Client: The target is a DUF642 domain-containing protein from Magnoliopsida, the flowering plants; the sequence may be one domain of it. The binder is a nanobody. Both chains are numbered sequentially as shown.

Target sequence: MFFAVAHSVHALRLGNEASISQYVPVKNGSLYSLTFGSSRTCAQDEVLRAPHFGDLPLQTLYSSDGGDTYAWAFRATSNVAKVIFHNIGIHEDPACGPLLDVVAIKELYPPLPTRVKR

Starting binder: QVQLVETGGGLVQAGGSLRLSCVASGGDFIPLYAGWFRQAPGKERDFVAGIFWHVDRTYYQDSVKGRFTISRDNAKNTVYLQMNSLKPEDTAVYYCKAAVVNLDNVPDQRAVWGRGTLVTVSS

Here is the predicted structure of the unmutated complex.
Amino acid sequence: MFFAVAHSVHALRLGNEASISQYVPVKNGSLYSLTFGSSRTCAQDEVLRAPHFGDLPLQTLYSSDGGDTYAWAFRATSNVAKVIFHNIGIHEDPACGPLLDVVAIKELYPPLPTRVKR
Amino acid sequence: QVQLVETGGGLVQAGGSLRLSCVASGGDFIPLYAGWFRQAPGKERDFVAGIFWHVDRTYYQDSVKGRFTISRDNAKNTVYLQMNSLKPEDTAVYYCKAAVVNLDNVPDQRAVWGRGTLVTVSS
């Protein structure tokens, strides 16, 4: 079972072959950031398929450190962005699998141009 | 061609405080993430603290929680590390790492690293 979670705690764990997805309204042509945290729970070979990143081998075992952090910028090409995270693995222990923390998409605004002299 | 410059390192007695700064400059860019790492002699570089630029989210190594605070000043493209209650085991070279978006091209997802600043905590 899957869902995107606001953070703070023990986010969402993706079981074997599990996916979470959401359609997010965006402005076509606008620049956005995608940010999230992720960690592995058991197996050393836990891999998270993430938007724009592809298949991420997760390095950090979940602990009080909070895991690995990811940030990517993208330009929207339509008025909706489909955000999908997927555990591509099949682990013998079904309680294992990537933890996914605080997924956020934020519109980015370029800074104002530097003023011409004076 | 974004560059990171750390300042604020130095010698301090145990129990003291220091504030590190990391200024990002060089061209038009939007920061996405910044963090602090440290490397003690003979050890690998370890994560200390991290902050997302556009989301109110910070991360800390357990050994520094409650003592260190990461923060940012978006107007100055600067990230800070306030280090309180310093201990001799905090002695290390502290490095700033950041990810930024180049406004002319597809964002560079590779880390940009600073030169490092030495923090020495004496007993």

What does the site look like?

Consultant: The nanobody sits on target strands that include Thr35, Thr69 and the Ala71-Trp72-Ala73 stretch, beside loops holding Leu108 and Pro110. Much of this surface is nonpolar, with charge at Asp101 and Lys106. Structures and outcomes alike are computed here, not measured.

Client: Start with F52N. Binder Phe52, in CDR2, packs against target Thr35, Phe36 and Thr69. What does the swap do?

Consultant: It is computed to be strongly unfavorable, so the starting design remains the current lead. Asn52 has no reliably placed pose, so its contacts can't be read. In this context, the loss of a large aromatic surface may be the cost.

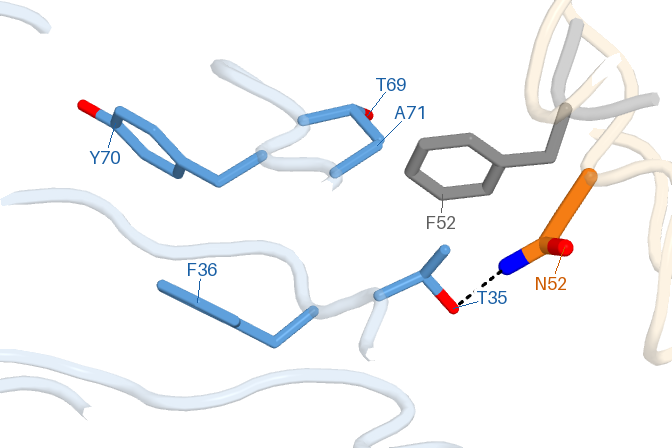
Close-up of F52N, with the old side chain gray, the new one orange, and target residues Thr35, Phe36, Thr69, Tyr70 and Ala71 blue. Here and below, any dashes link polar atoms that lie close in one sampled model; some don't hold up in repeat predictions, and the text doesn't count them.

Client: Next, R57Y. Binder Arg57, also in CDR2, forms a salt bridge with target Asp101 and packs on Val102.

Consultant: Computed binding goes down, and the current lead stays. Tyr57 isn't placed confidently either. A neutral side chain cannot replace the salt bridge, which is a plausible reason for the drop.

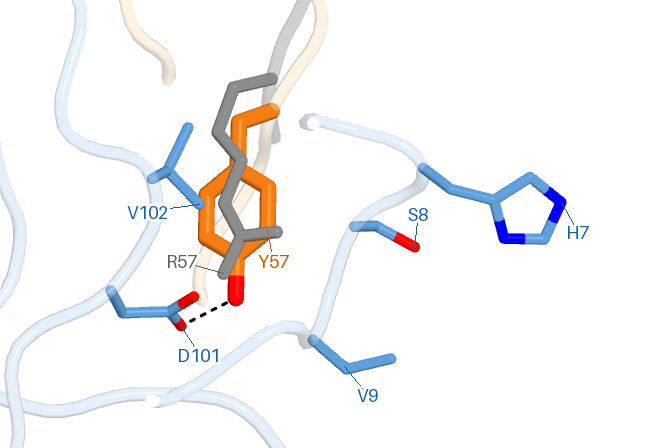
Close-up of R57Y near target residues His7, Ser8, Val9, Asp101 and Val102.

Client: Then Y33L, in CDR1. Binder Tyr33 rests on target Thr69.

Consultant: This swap is computed to be favorable and becomes the current lead. Leu33 touches target Thr69, Tyr70 and Ala71. A smaller, fully nonpolar side chain probably suits this patch better, though some neighboring contacts change too.

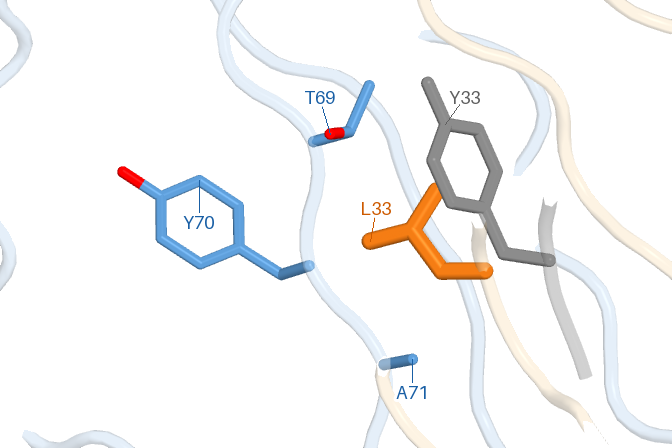
Close-up of Y33L near target residues Thr69, Tyr70 and Ala71.

Client: With Leu33 in place, consider H54V. Binder His54, in CDR2, packs against target Lys106 and Leu108.

Consultant: Computed binding goes down, so H54V is dropped. Val54 keeps both contacts, but elsewhere binder Arg57 loses its salt bridge with target Asp101, and binder Tyr59 loses its hydrogen bond to the same residue. Those lost polar contacts may explain the result.

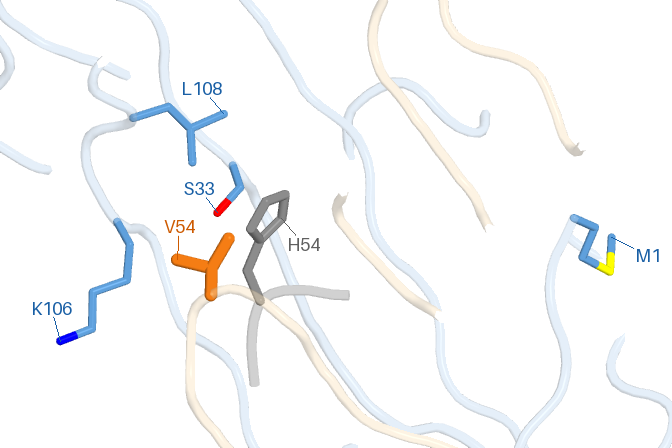
Close-up of H54V near target residues Met1, Ser33, Lys106 and Leu108.

Client: What about H54D at the same place, where His54 touches Lys106 and Leu108?

Consultant: Also computed to be unfavorable; the current lead is unchanged. Asp54 still touches target Lys106 but no longer Leu108. A small charged side chain is likely a poor partner for that leucine, and no salt bridge to the lysine appears.

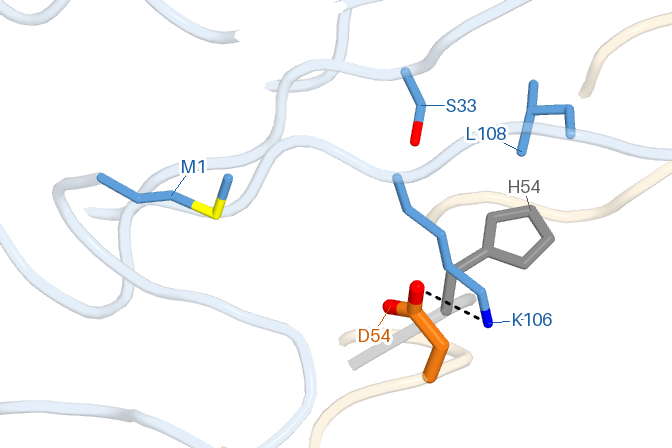
Close-up of H54D near target residues Met1, Ser33, Lys106 and Leu108.

Client: Now CDR3, with L103M. Binder Leu103 packs on target Pro110.

Consultant: Computed binding holds level, and the current lead keeps Leu103. Met103 still covers Pro110 and adds target Leu31. Both side chains are nonpolar and similar in size, which fits the lack of change.

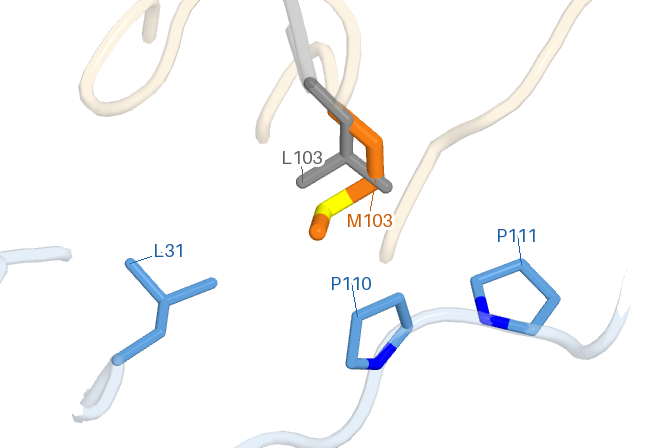
Close-up of L103M near target residues Leu31, Pro110 and Pro111.

Client: Back to CDR1 for L33H. Leu33 is the residue that touches target Thr69, Tyr70 and Ala71.

Consultant: Here computed binding goes down sharply, and Leu33 stays in the current lead. His33 has no dependable pose. Its polar ring probably suits this patch less well than leucine's nonpolar side chain.

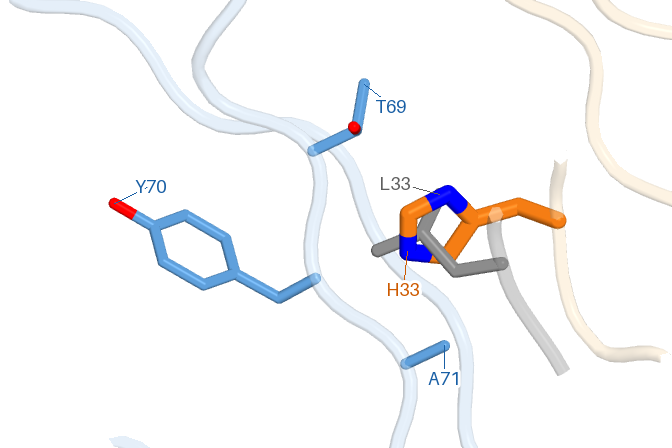
Close-up of L33H near target residues Thr69, Tyr70 and Ala71.

Client: Q109L, in CDR3? Binder Gln109 packs on target Trp72, and its side chain hydrogen-bonds to the backbone of Ala71 and Ala73.

Consultant: That one is computed to be unfavorable, so Gln109 stays. Leu109 still packs on Trp72, but its side chain cannot hydrogen-bond. Losing those bonds is the likely cost, even though binder Leu32 and Phe52 pick up some packing.

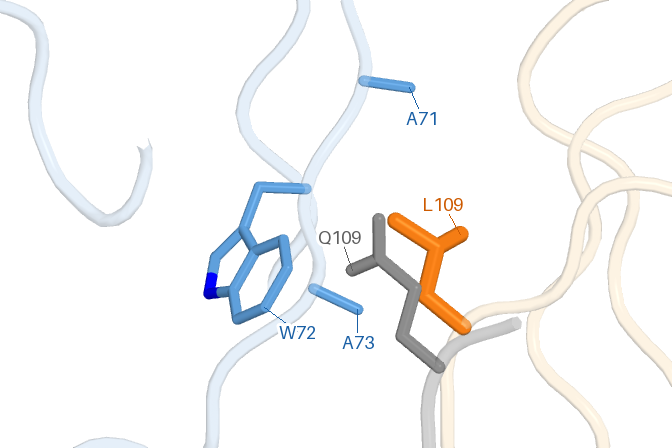
Close-up of Q109L near target residues Ala71, Trp72 and Ala73.

Client: F29Y is in CDR1, where binder Phe29 only grazes target Pro111.

Consultant: Computed binding goes down, and the current lead stands. Tyr29 makes no lasting target contact, and the whole pose shifts. Binder Leu32 gains Leu108 and binder Leu103 gains Pro111, so the contacts don't explain the loss.

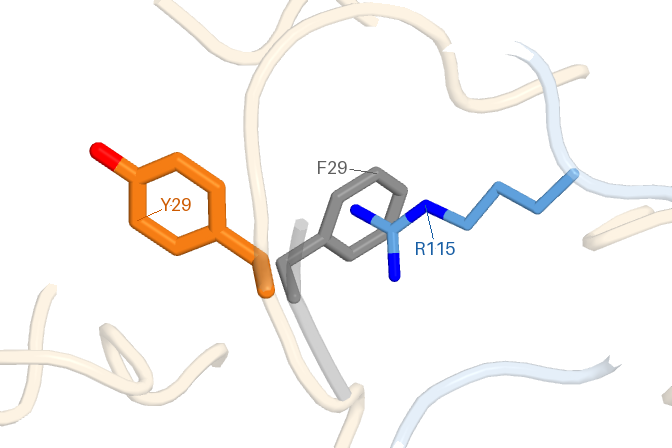
Close-up of F29Y near target residue Arg115.

Client: P107D, in CDR3? Binder Pro107 has only fleeting contact with target Leu31 and Arg75.

Consultant: The swap is computed to be favorable, and P107D joins Y33L in the current lead. Asp107 itself has no steady target contact. Nearby, binder Leu32 packs on Trp72, Val55 on Lys106 and Val106 on Leu31, while Gln109 loses its hydrogen bond to Ala71. Any benefit is probably indirect, and the contacts don't settle how it arises.

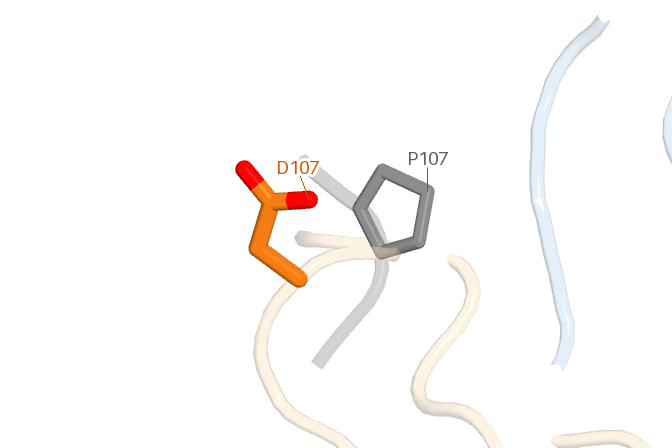
Close-up of P107D, with the old binder laid onto the new pose and no target residue close enough to be drawn.

Client: D28A, in CDR1, changes a residue with no steady target contact.

Consultant: There is no real change in computed binding, and the current lead keeps Asp28. Ala28 doesn't hold a target contact either, which is consistent with a neutral result.

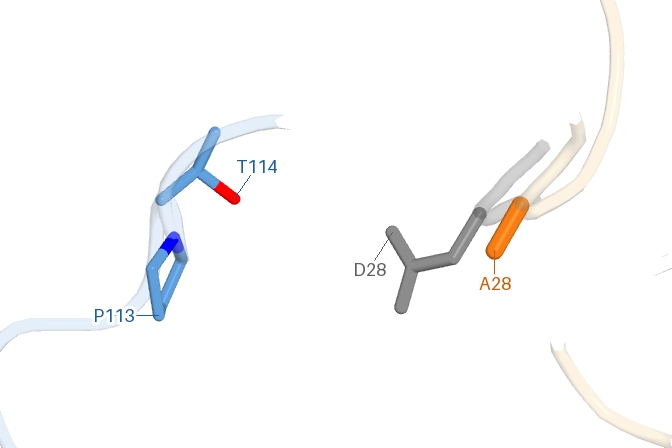
Close-up of D28A near target residues Pro113 and Thr114.

Client: And A99Q, in CDR3? Binder Ala99 has no steady contact with the target.

Consultant: Computed binding goes up, and A99Q is carried forward with Y33L and P107D. Gln99 packs on target Phe2 and Ala71, and its side chain hydrogen-bonds to the backbone of Ala71. This new contact probably outweighs the salt bridge that binder Arg57 loses with target Asp65.

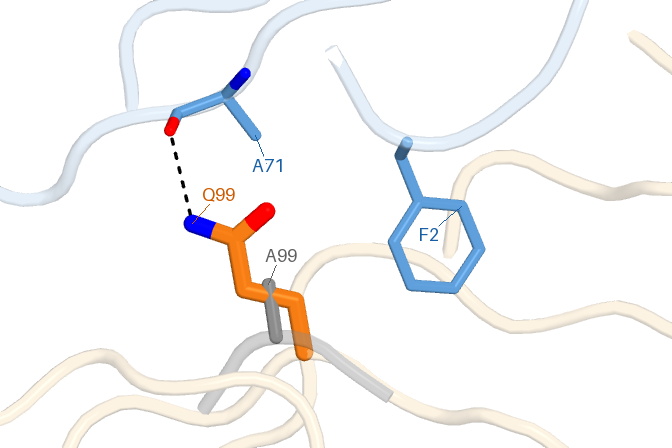
Close-up of A99Q near target residues Phe2 and Ala71.

Client: Would D107E matter? Asp107 now just grazes target Trp72.

Consultant: It is computed to be neutral, so Asp107 stays. Glu107 grazes Trp72 in the same way. The charge is kept and only the length changes, at a position with little direct contact.

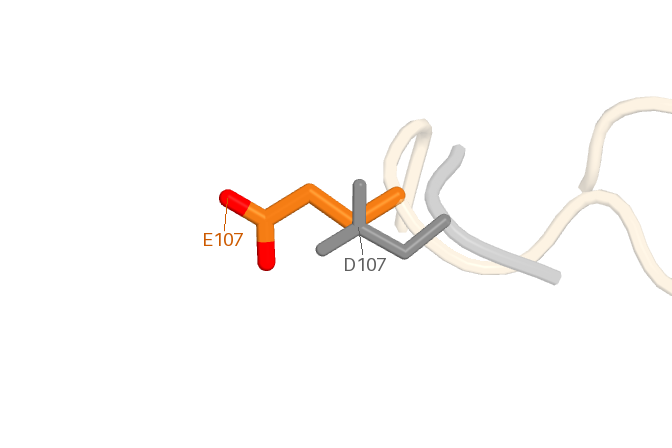
Close-up of D107E, with no target residue close enough to be drawn.

Client: Try F52N again, on the current lead. Phe52 now packs on target Thr35, Thr69 and Val102.

Consultant: This time computed binding stays about the same, and Phe52 is kept. Asn52 packs on Thr35 and hydrogen-bonds to it. That bond may offset the lost packing, so the cost of this swap seems to depend on the rest of the design.

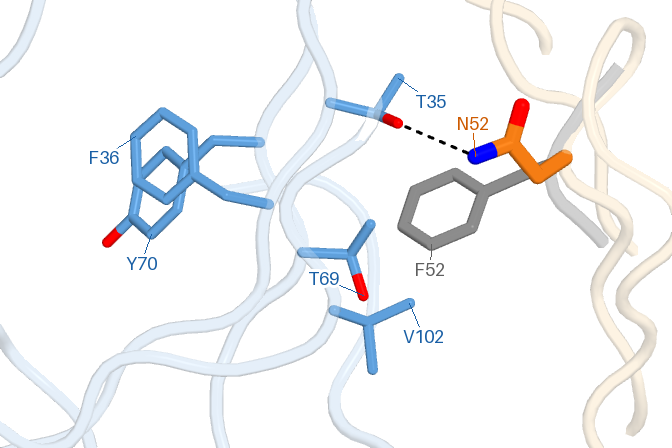
Close-up of F52N near target residues Thr35, Phe36, Thr69, Tyr70 and Val102.

Client: And L32N, in CDR1? Binder Leu32 packs on target Ala71, Trp72 and Ala73.

Consultant: It is computed to be strongly unfavorable, and the current lead keeps Leu32. Asn32 gains a hydrogen bond to target Ser33 but touches only Ala71 of the original three. Lost nonpolar packing is the likely reason, despite new contacts from binder Val106.

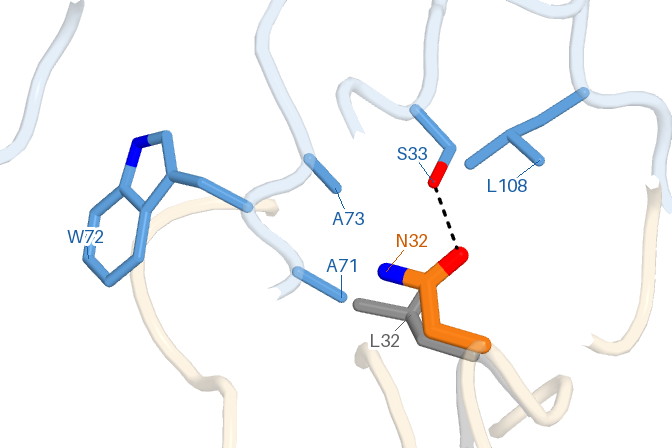
Close-up of L32N near target residues Ser33, Ala71, Trp72, Ala73 and Leu108.

Client: So which design comes out best?

Consultant: The one carrying Y33L, P107D and A99Q. Its computed binding is far above the starting design's, and its interface is predicted with confidence.

Final binder: QVQLVETGGGLVQAGGSLRLSCVASGGDFIPLLAGWFRQAPGKERDFVAGIFWHVDRTYYQDSVKGRFTISRDNAKNTVYLQMNSLKPEDTAVYYCKAQVVNLDNVDDQRAVWGRGTLVTVSS

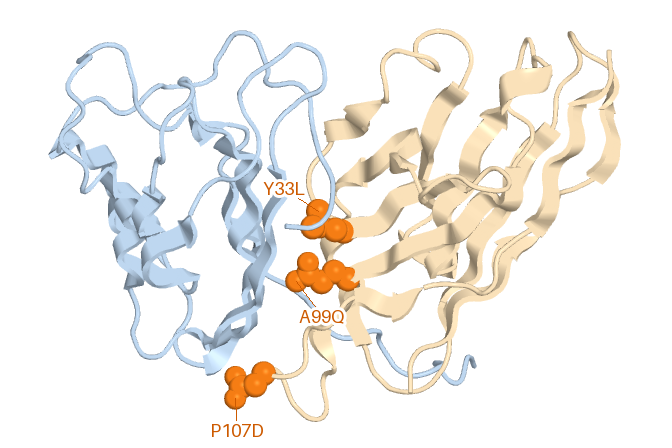
The whole final complex, with the target pale blue, the binder pale orange, and the side chains that differ from the start shown as orange spheres.

Client: What does this target want from a binder?

Consultant: The predictions favor nonpolar side chains in CDR1: leucine at 32, over Ala71, Trp72 and Ala73, and leucine at 33, which touches Phe2 and Ala71 in the final model. Asparagine at 32 and histidine at 33 are best avoided, and tyrosine at 33 is predicted to be weaker than leucine.

In CDR3, they favor glutamine at 99 and 109, where the side chain can both pack and hydrogen-bond to the target's backbone. Leucine gives up that bonding at 109. Position 103 accepts leucine or methionine against Pro110. Acidic residues do well at 107, for reasons the contacts leave open.

In CDR2, histidine at 54 is favored over valine or aspartate beside Lys106 and Leu108. Arginine at 57 is favored over tyrosine, the only alternative tried. Its salt bridge to Asp101 is absent from the final model, where it hydrogen-bonds to the backbone of Ala6 instead, so the charge pairing may not be essential. Phenylalanine at 52 is the cautious choice, since asparagine there goes from strongly unfavorable to neutral as the design around it changes.